Interviewer: What chemical problem does this site on a bacterial Lrp/AsnC family transcriptional regulator pose?

Designer: It sets an exposed strand edge beside a helix, so a binder must satisfy backbone hydrogen bonds while covering a mix of greasy and polar side chains. All structures and outcomes here are computed predictions, untested by experiment.

Interviewer: The target is: MAKLDKIDLKIVDFLMKDGRTQASEIARALGISERTVRYRINNLLKSGVIRVQAFVNPAAVGFPVFADVFVEIEPHEIQEVAQKIAKFDLVAYASCTMGETDMSLQVVARDNTELFNFVTKVLSKVPGVKKTTTFIIPMILKDINEWRIPSSVLENNDSQTKGKVPGEETQEDEE

The starting minibinder is: DPDNEIVFDVKEVTIDGKKYAAVKVEVINPDGDVTHTFAFLQDLKDPKQKFTVYDDDDVPVYEIKKGKVRRIN

Computed backbone of the complex, before any changes:
């Protein structure tokens, strides 16, 4: 498990706003050396805390319709069916869930007709699919790629390690 | 499937002063179970927004345009 400090969280915030932000720019904004920023970024990448990549905007390439699609699957077929469903081009996100539905999908489409046909003629023809429920999403307020690391991560780490280390309180405030 | 029933529920809604048709489509199998539910908004003033329901042979059966459902043949 990677340990993060306040500097790491600030660097991640810069990269979440623009993954191409130069280490020199981050260093200047934070008042630390560029070498420190590069070292921290390398560790964040190697430990898997962050990944830097392009995100495609489906609307900009002709797929403006977003939808949540929930799928009920025959109990003994869930794993095989789920893997097949996840490979469809229109499926932008897929997860297996517990409860009344077996999969939760996010699907993109050119228009509502394409989405309806996908659900009723493609998904429904996958053996084991029992029922689908589709909600068009007119507005995405926040996606998982916008999730920020909460500052409470620092408090939990400090509580687990600092309960027995006197005199470290001032170092957390100086970064 | 030709034995399935397709049911539409269309309501007018206003969001930020602009009017939409809130369309709900349900596909009901011969046993009476809803097998697919599909809900979306349609801009009442945009003639390009068209929703078409096709049968299993890819023949158009219904069209929804400007919040109005029309059976095709």
């Amino acid at each position: 498990m990677a340990k993060l400090d306040k500097i790491d969280l600030k660097i991640v915030d810069f990269l979440m706003k623009d993954g191409r932000t130069q280490a020199s720019e981050i260093a200047r904004a934070l008042g630390i050396s560029e070498r420190t920023v590069r070292y921290r970024i390398n560790n964040l990448l190697k430990s898997g805390v962050i990944r830097v990549q392009a995100f495609v905007n489906p609307a900009a390439v002709g797929f403006p319709v977003f939808a949540d699609v929930f799928v009920e699957i025959e109990p003994h077929e869930i794993q095989e069916v789920a893997q097949k469903i996840a490979k469809f081009d229109l499926v932008a996100y897929a997860s297996c869930t517990m409860g009344e539905t077996d999969m939760s999908l996010q699907v993109v489409a050119r228009d509502n007709t394409e989405l309806f046909n996908f659900v009723t003629k493609v998904l429904s023809k996958v053996p084991g699919v029992k029922k689908t429920t589709t909600f068009i999403i007119p507005m995405i307020l926040k996606d998982i790629n916008e999730w920020r690391i909460p500052s409470s991560v620092l408090e939990n780490n400090d509580s687990q390690t600092k309960g027995k280390v006197p005199g470290e309180e001032t170092q957390e405030d100086e970064e | 499937d030709p034995d399935n029933e397709i049911v539409f529920d269309v309501k007018e809604v206003t969001i930020d002063g602009k009017k939409y048709a809130a369309v709900k489509v349900e596909v009901i199998n011969p046993d009476g179970d809803v097998t697919h539910t599909f809900a979306f908004l349609q801009d009442l003033k945009d003639p390009k927004q068209k929703f078409t329901v096709y049968d299993d042979d890819d023949v158009p059966v219904y069209e929804i345009k400007k919040g109005k459902v029309r059976r095709i043949n």

The binder has 73 residues, so any higher number belongs to the target. Each candidate is compared with the template, the best design so far. What does Thr35Ser do to the strength of the complex?

Designer: Nothing notable is predicted, and the template stays, as it does unless a candidate beats it. Position 35, on the binder's third strand, bonds to Thr132 through its backbone, which serine does too.

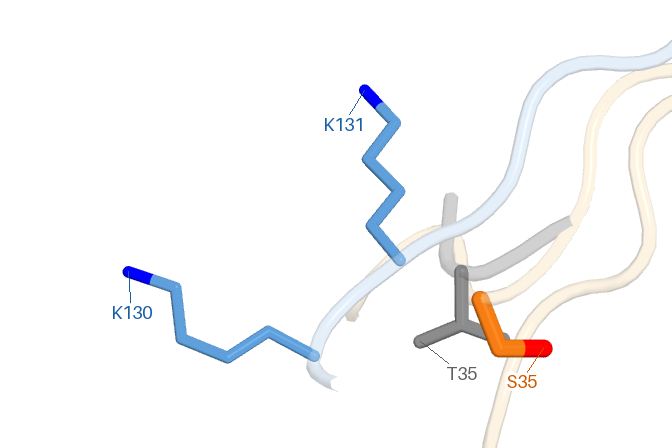
Thr35Ser near Lys130 and Lys131, with the old side chain gray, the new one orange and target residues blue. In every panel, a dashed line is a polar contact in that particular model; a bond that most other predictions lack is treated as absent in the text.

Interviewer: Is Tyr54Asp a poorer binder than the template?

Designer: Yes, it is predicted to be poorer. Tyr54, on the fourth strand, rests against Thr113, while the aspartate candidate cannot be placed reliably. A short, charged group probably cannot replace the ring's packing.

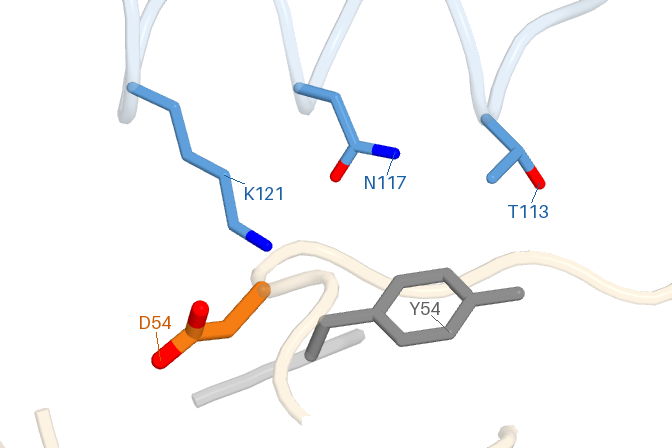
Tyr54Asp with target Thr113, Asn117 and Lys121.

Interviewer: What would you anticipate from Phe38Arg with Leu41Tyr?

Designer: A decline in predicted binding. On the third strand, Phe38 nestles among Leu115, Phe116, Thr134 and Ile136, whereas Leu41 only grazes Asn112. No dependable complex emerges. Burying a charge is a plausible cause, though neither substitution is isolated.

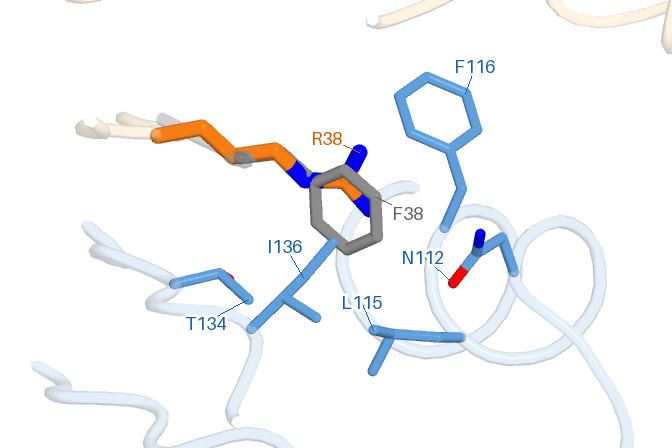
Phe38Arg with target Leu115, Phe116 and Ile136.

Interviewer: How does Phe40Lys with Phe51Tyr change affinity?

Designer: The predictions lower it. Phe40 touches Asn112 and Ile136, and Phe51, on the neighbouring fourth strand, touches Asn112, Thr113 and Phe116. Both substitutions add polarity, which may suit this patch badly, but the new contacts are uncertain.

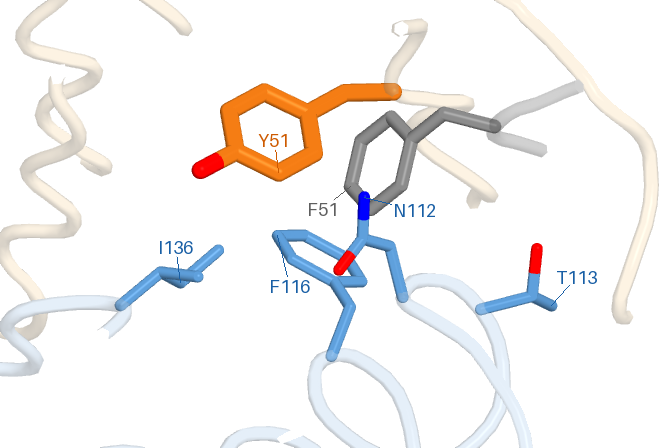
Phe51Tyr with target Asn112, Thr113, Phe116 and Ile136.

Interviewer: Does the binder attach better after Phe38Tyr?

Designer: No, less well as modelled, with no trustworthy bound arrangement. The only addition is a hydroxyl, which suggests that the largely nonpolar pocket around Phe38 lacks room or a partner for it.

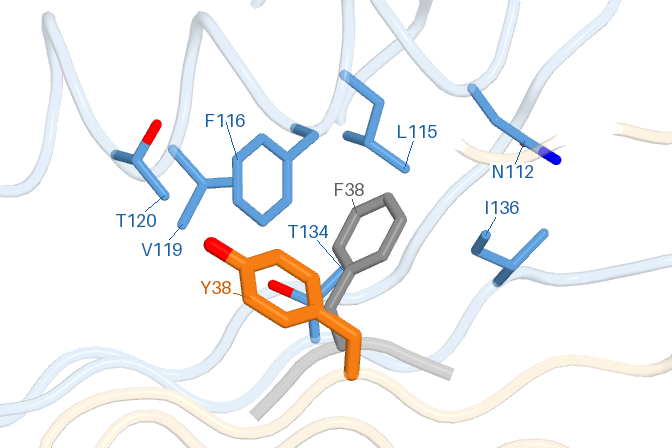
Phe38Tyr with target Leu115, Phe116, Val119 and Thr134.

Interviewer: What do Thr37His and Phe38Leu together do to the complex?

Designer: Its predicted strength hardly moves. His37 keeps the backbone pairing with Thr134, loses that with Thr132 and touches Thr133. Leu38 retains most of the phenylalanine's contacts, so an aliphatic group seems tolerable, at least alongside His37.

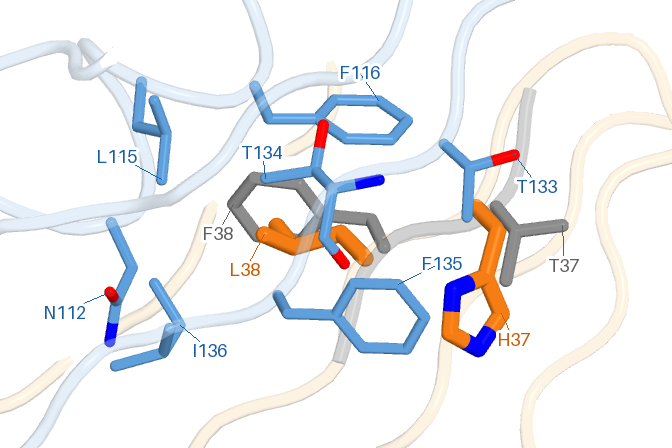
Thr37His and Phe38Leu with target Phe116, Thr133, Thr134 and Ile136.

Interviewer: Is the candidate with Phe38His and Phe51Tyr a poorer binder?

Designer: Yes, by prediction. Two rings that contact Phe116 become more polar, and the binder's placement turns doubtful. The cost may lie in stripping water from those groups, but their shares cannot be separated.

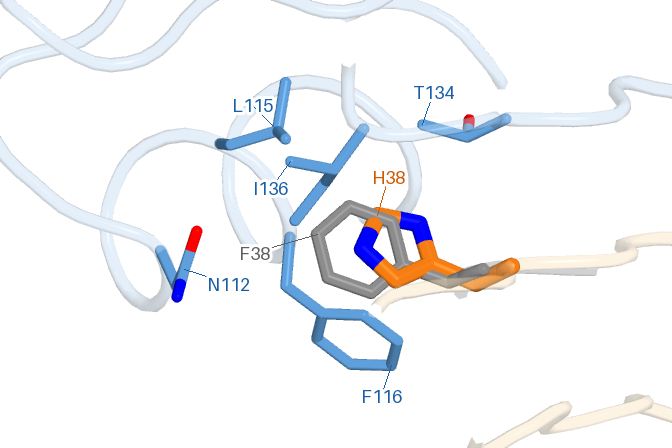
Phe38His with target Leu115, Phe116 and Thr134.

Interviewer: What do you expect of Ala39Lys with Phe40Met?

Designer: An improvement in computed binding, and both enter the template. Lys39 keeps the backbone bonds to Thr134 and Ile136 and adds packing against Phe135, plausibly through its long hydrocarbon stem. Met40 holds Ile136 but leaves Asn112, while Phe38 trades Asn112 and Leu115 for Val119 and Thr120. Either substitution could be responsible.

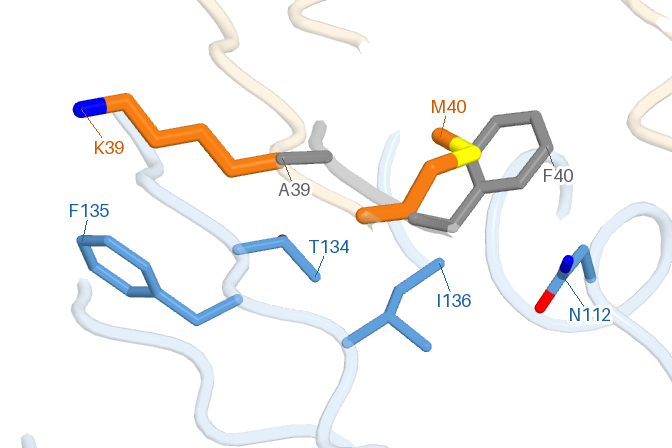
Ala39Lys and Phe40Met with target Asn112, Thr134, Phe135 and Ile136.

Interviewer: How does Met40Lys with Val53Trp affect affinity?

Designer: It is expected to fall. Position 40 still meets Ile136, and position 53, on the fourth strand, still meets Phe116, but binder Asp55 loses its backbone bond to Lys121. Added charge or bulk might disturb the fit.

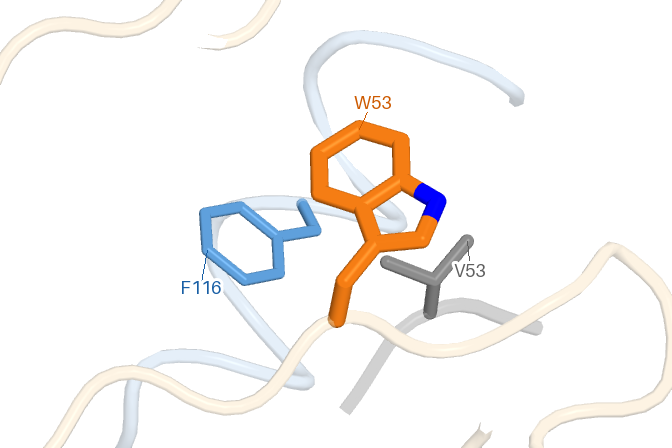
Val53Trp with target Phe116.

Interviewer: Does His36Met with Val53Phe make the binder attach better?

Designer: No, predicted attachment is weaker. His36, on the third strand, hydrogen-bonds to Thr132 and lies against Val119, Thr120 and Ser124. Methionine reaches Phe116 but gives up Ser124 and that bond, while Phe53 stays on Phe116. The lost bond or the larger residue at 53 could explain it.

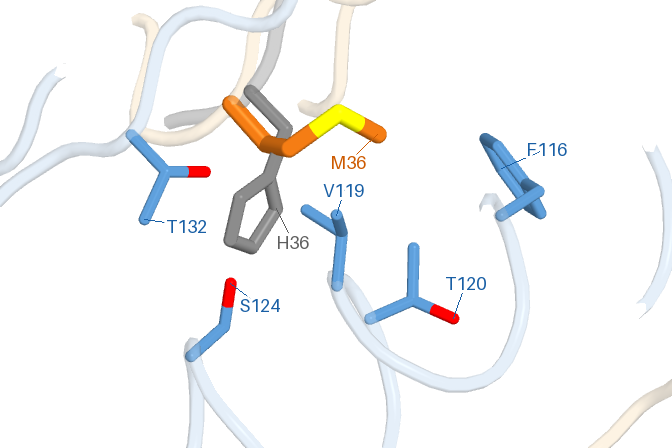
His36Met with target Phe116, Val119, Thr120, Ser124 and Thr132.

Interviewer: What does Thr35Leu do to the strength of the complex?

Designer: Nothing notable in the prediction, so threonine stays. The backbone bond to Thr132 persists, as with serine, suggesting that the side chain matters little here.

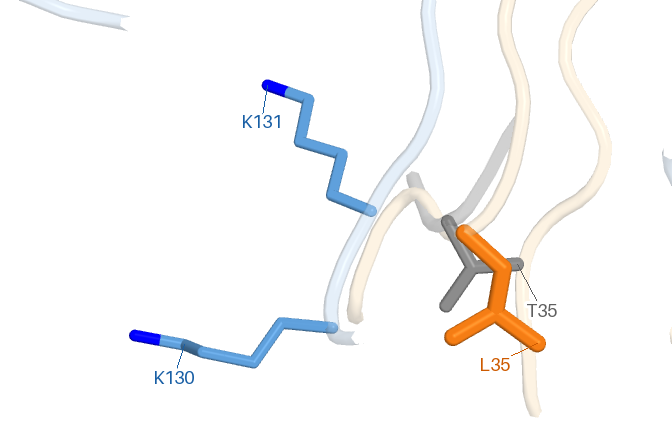
Thr35Leu with target Lys130 and Lys131.

Interviewer: Do Lys50Leu and Tyr54Ser give a poorer binder?

Designer: Yes, as modelled. Loop residue 50 loses its faint touch on Asn112, and Ser54 merely brushes Asn117 and Lys121 instead of covering Thr113. Lys121 also loses its bond to binder Asp55 and its salt bridge to Asp58. Together with Tyr54Asp, this suggests that the ring matters.

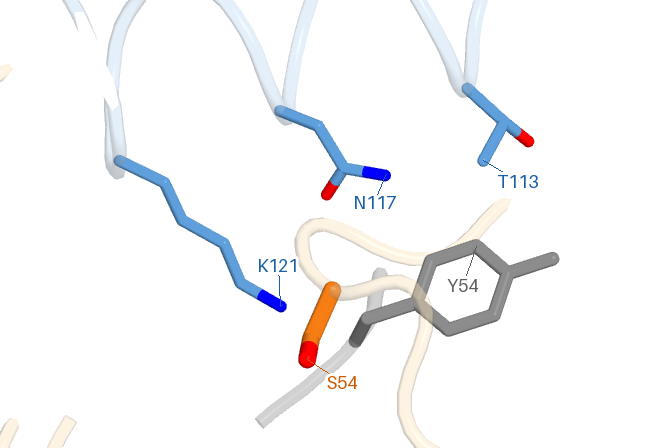
Tyr54Ser with target Thr113, Asn117 and Lys121.

Interviewer: What would you anticipate from Phe8Val with Thr35Leu?

Designer: A large predicted improvement, and both are carried forward. Position 8, on the first strand, has no lasting target contact before or after, and Leu35 keeps the same backbone bond. Elsewhere, Tyr54 gains a hydrogen bond to Thr113 and contact with Phe116, while Asp55 releases Lys121. Since Thr35Leu alone changes little, Phe8Val or the combination seems responsible, perhaps by resettling the binder's sheet. Their own contacts do not explain it.

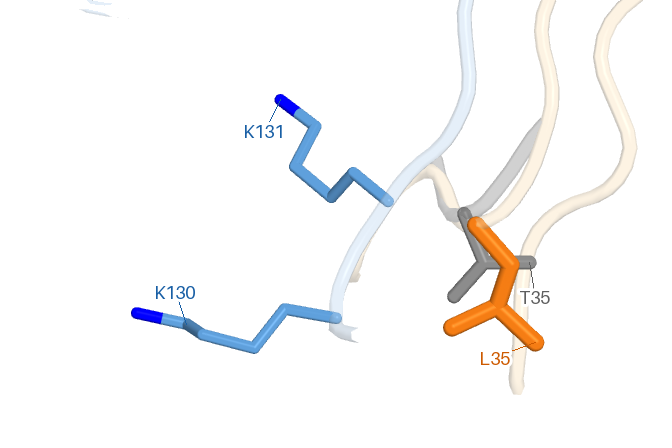
Thr35Leu beside target Lys130 and Lys131.

Interviewer: How does Lys50Pro with Asp58Gly change affinity?

Designer: Computed affinity is about unchanged, so neither loop substitution is kept. Proline preserves the backbone bond that Lys50 now makes to Asn112. Glycine forfeits the salt bridge to Lys121, which may therefore contribute little.

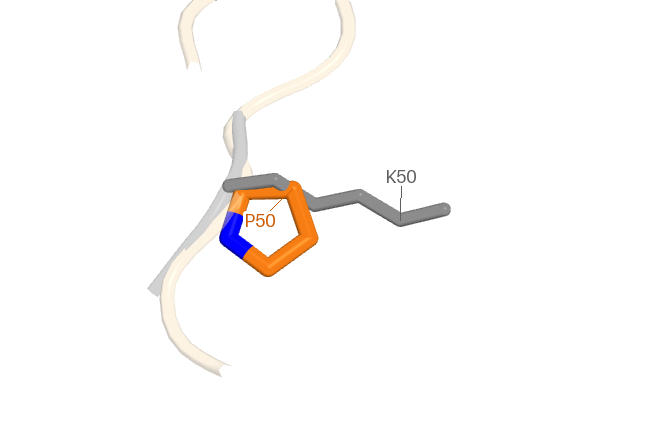
Lys50Pro, with no target residue near enough to draw.

Interviewer: Does the binder attach better with Phe38Val and Phe51Glu?

Designer: No, it is predicted to attach far less well. Val38 touches Phe116, Thr134 and Ile136 but falls short of Val119 and Thr120. Glu51 hydrogen-bonds to Asn112 but abandons Phe116 and Ile136. Hydrogen bonds from His36, Lys50 and Tyr54 also disappear, as though the hydrophobic centre supports them.

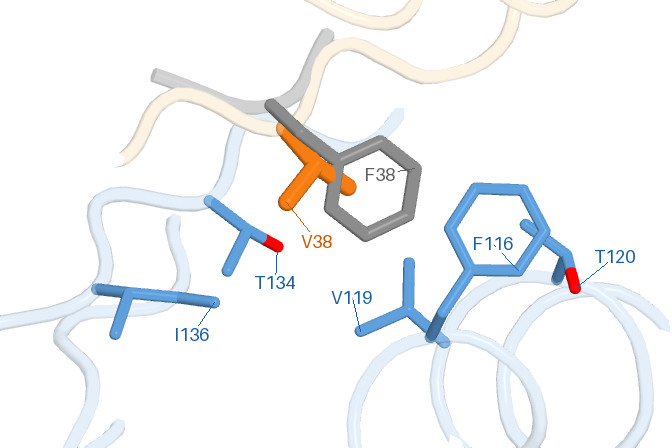
Phe38Val with target Phe116, Val119, Thr120, Thr134 and Ile136.

Interviewer: What does Met40Ile with Phe51Glu do to the complex?

Designer: It greatly weakens the modelled complex. Ile40 keeps the contact with Ile136, but Glu51 again exchanges Phe116 and Ile136 for a bond to Asn112, and Lys50 and Tyr54 lose contacts. The shared glutamate is the likely cause of both large losses, although it never appears alone.

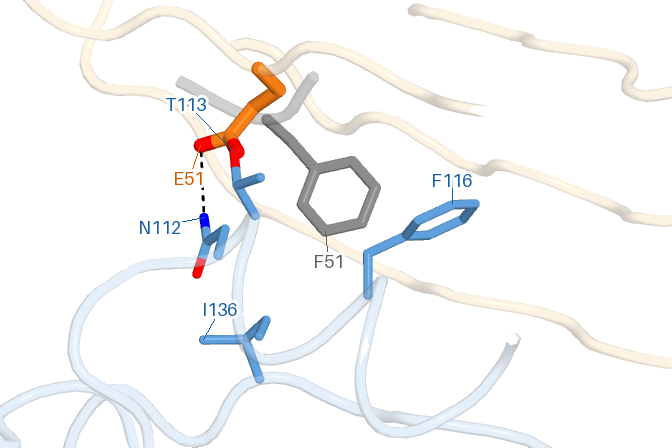
Phe51Glu with target Asn112, Thr113, Phe116 and Ile136.

Interviewer: Is Val27Ile a poorer binder than the template?

Designer: No, it is predicted to be better, and becomes the template. Val27, on the second strand, has no stable target contact at this stage. Isoleucine's extra carbon apparently bridges the gap to Phe116, and binder Val34 also gains contact with Lys131.

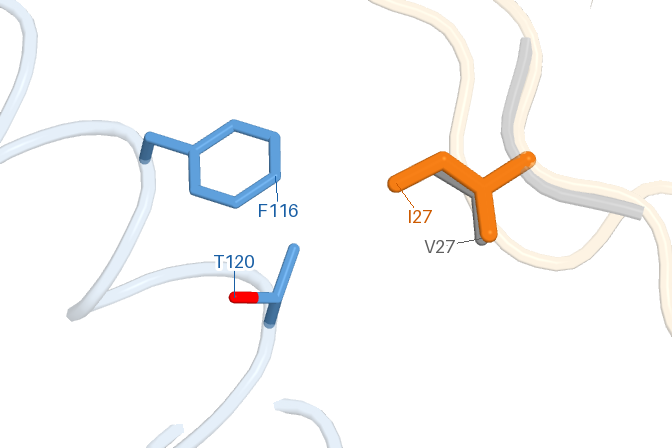
Val27Ile with target Phe116 and Thr120.

Interviewer: Which design is best overall?

Designer: The one carrying Phe8Val, Val27Ile, Thr35Leu, Ala39Lys and Phe40Met, predicted to bind far better than the start, with a confidently modelled interface: DPDNEIVVDVKEVTIDGKKYAAVKVEIINPDGDVLHTFKMLQDLKDPKQKFTVYDDDDVPVYEIKKGKVRRIN

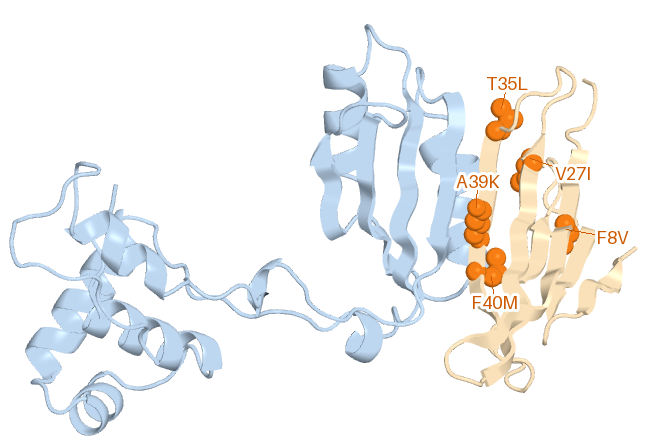
The final complex, with the target pale blue, the binder pale orange and side chains that differ from the start as orange spheres.

Interviewer: What does this target want from a binder?

Designer: The predictions favor a strand whose backbone at 35, 37 and 39 pairs with target Thr132, Thr134 and Ile136, with Lys39 and Met40 covering Phe135 and Ile136. They favor surrounding target Phe116 with Ile27, Phe38, Phe51, Val53 and Tyr54, with hydrogen bonds from His36 and Tyr54. Away from the interface, valine at 8 is favored alongside Leu35.

Position 35 and the salt bridge from 58 look tolerant. The predictions argue against polar groups at 38 and small polar residues at 54. On evidence from paired substitutions only, they also discourage lysine at 40, large rings at 53, methionine at 36 and added polarity at 51, especially a negative charge.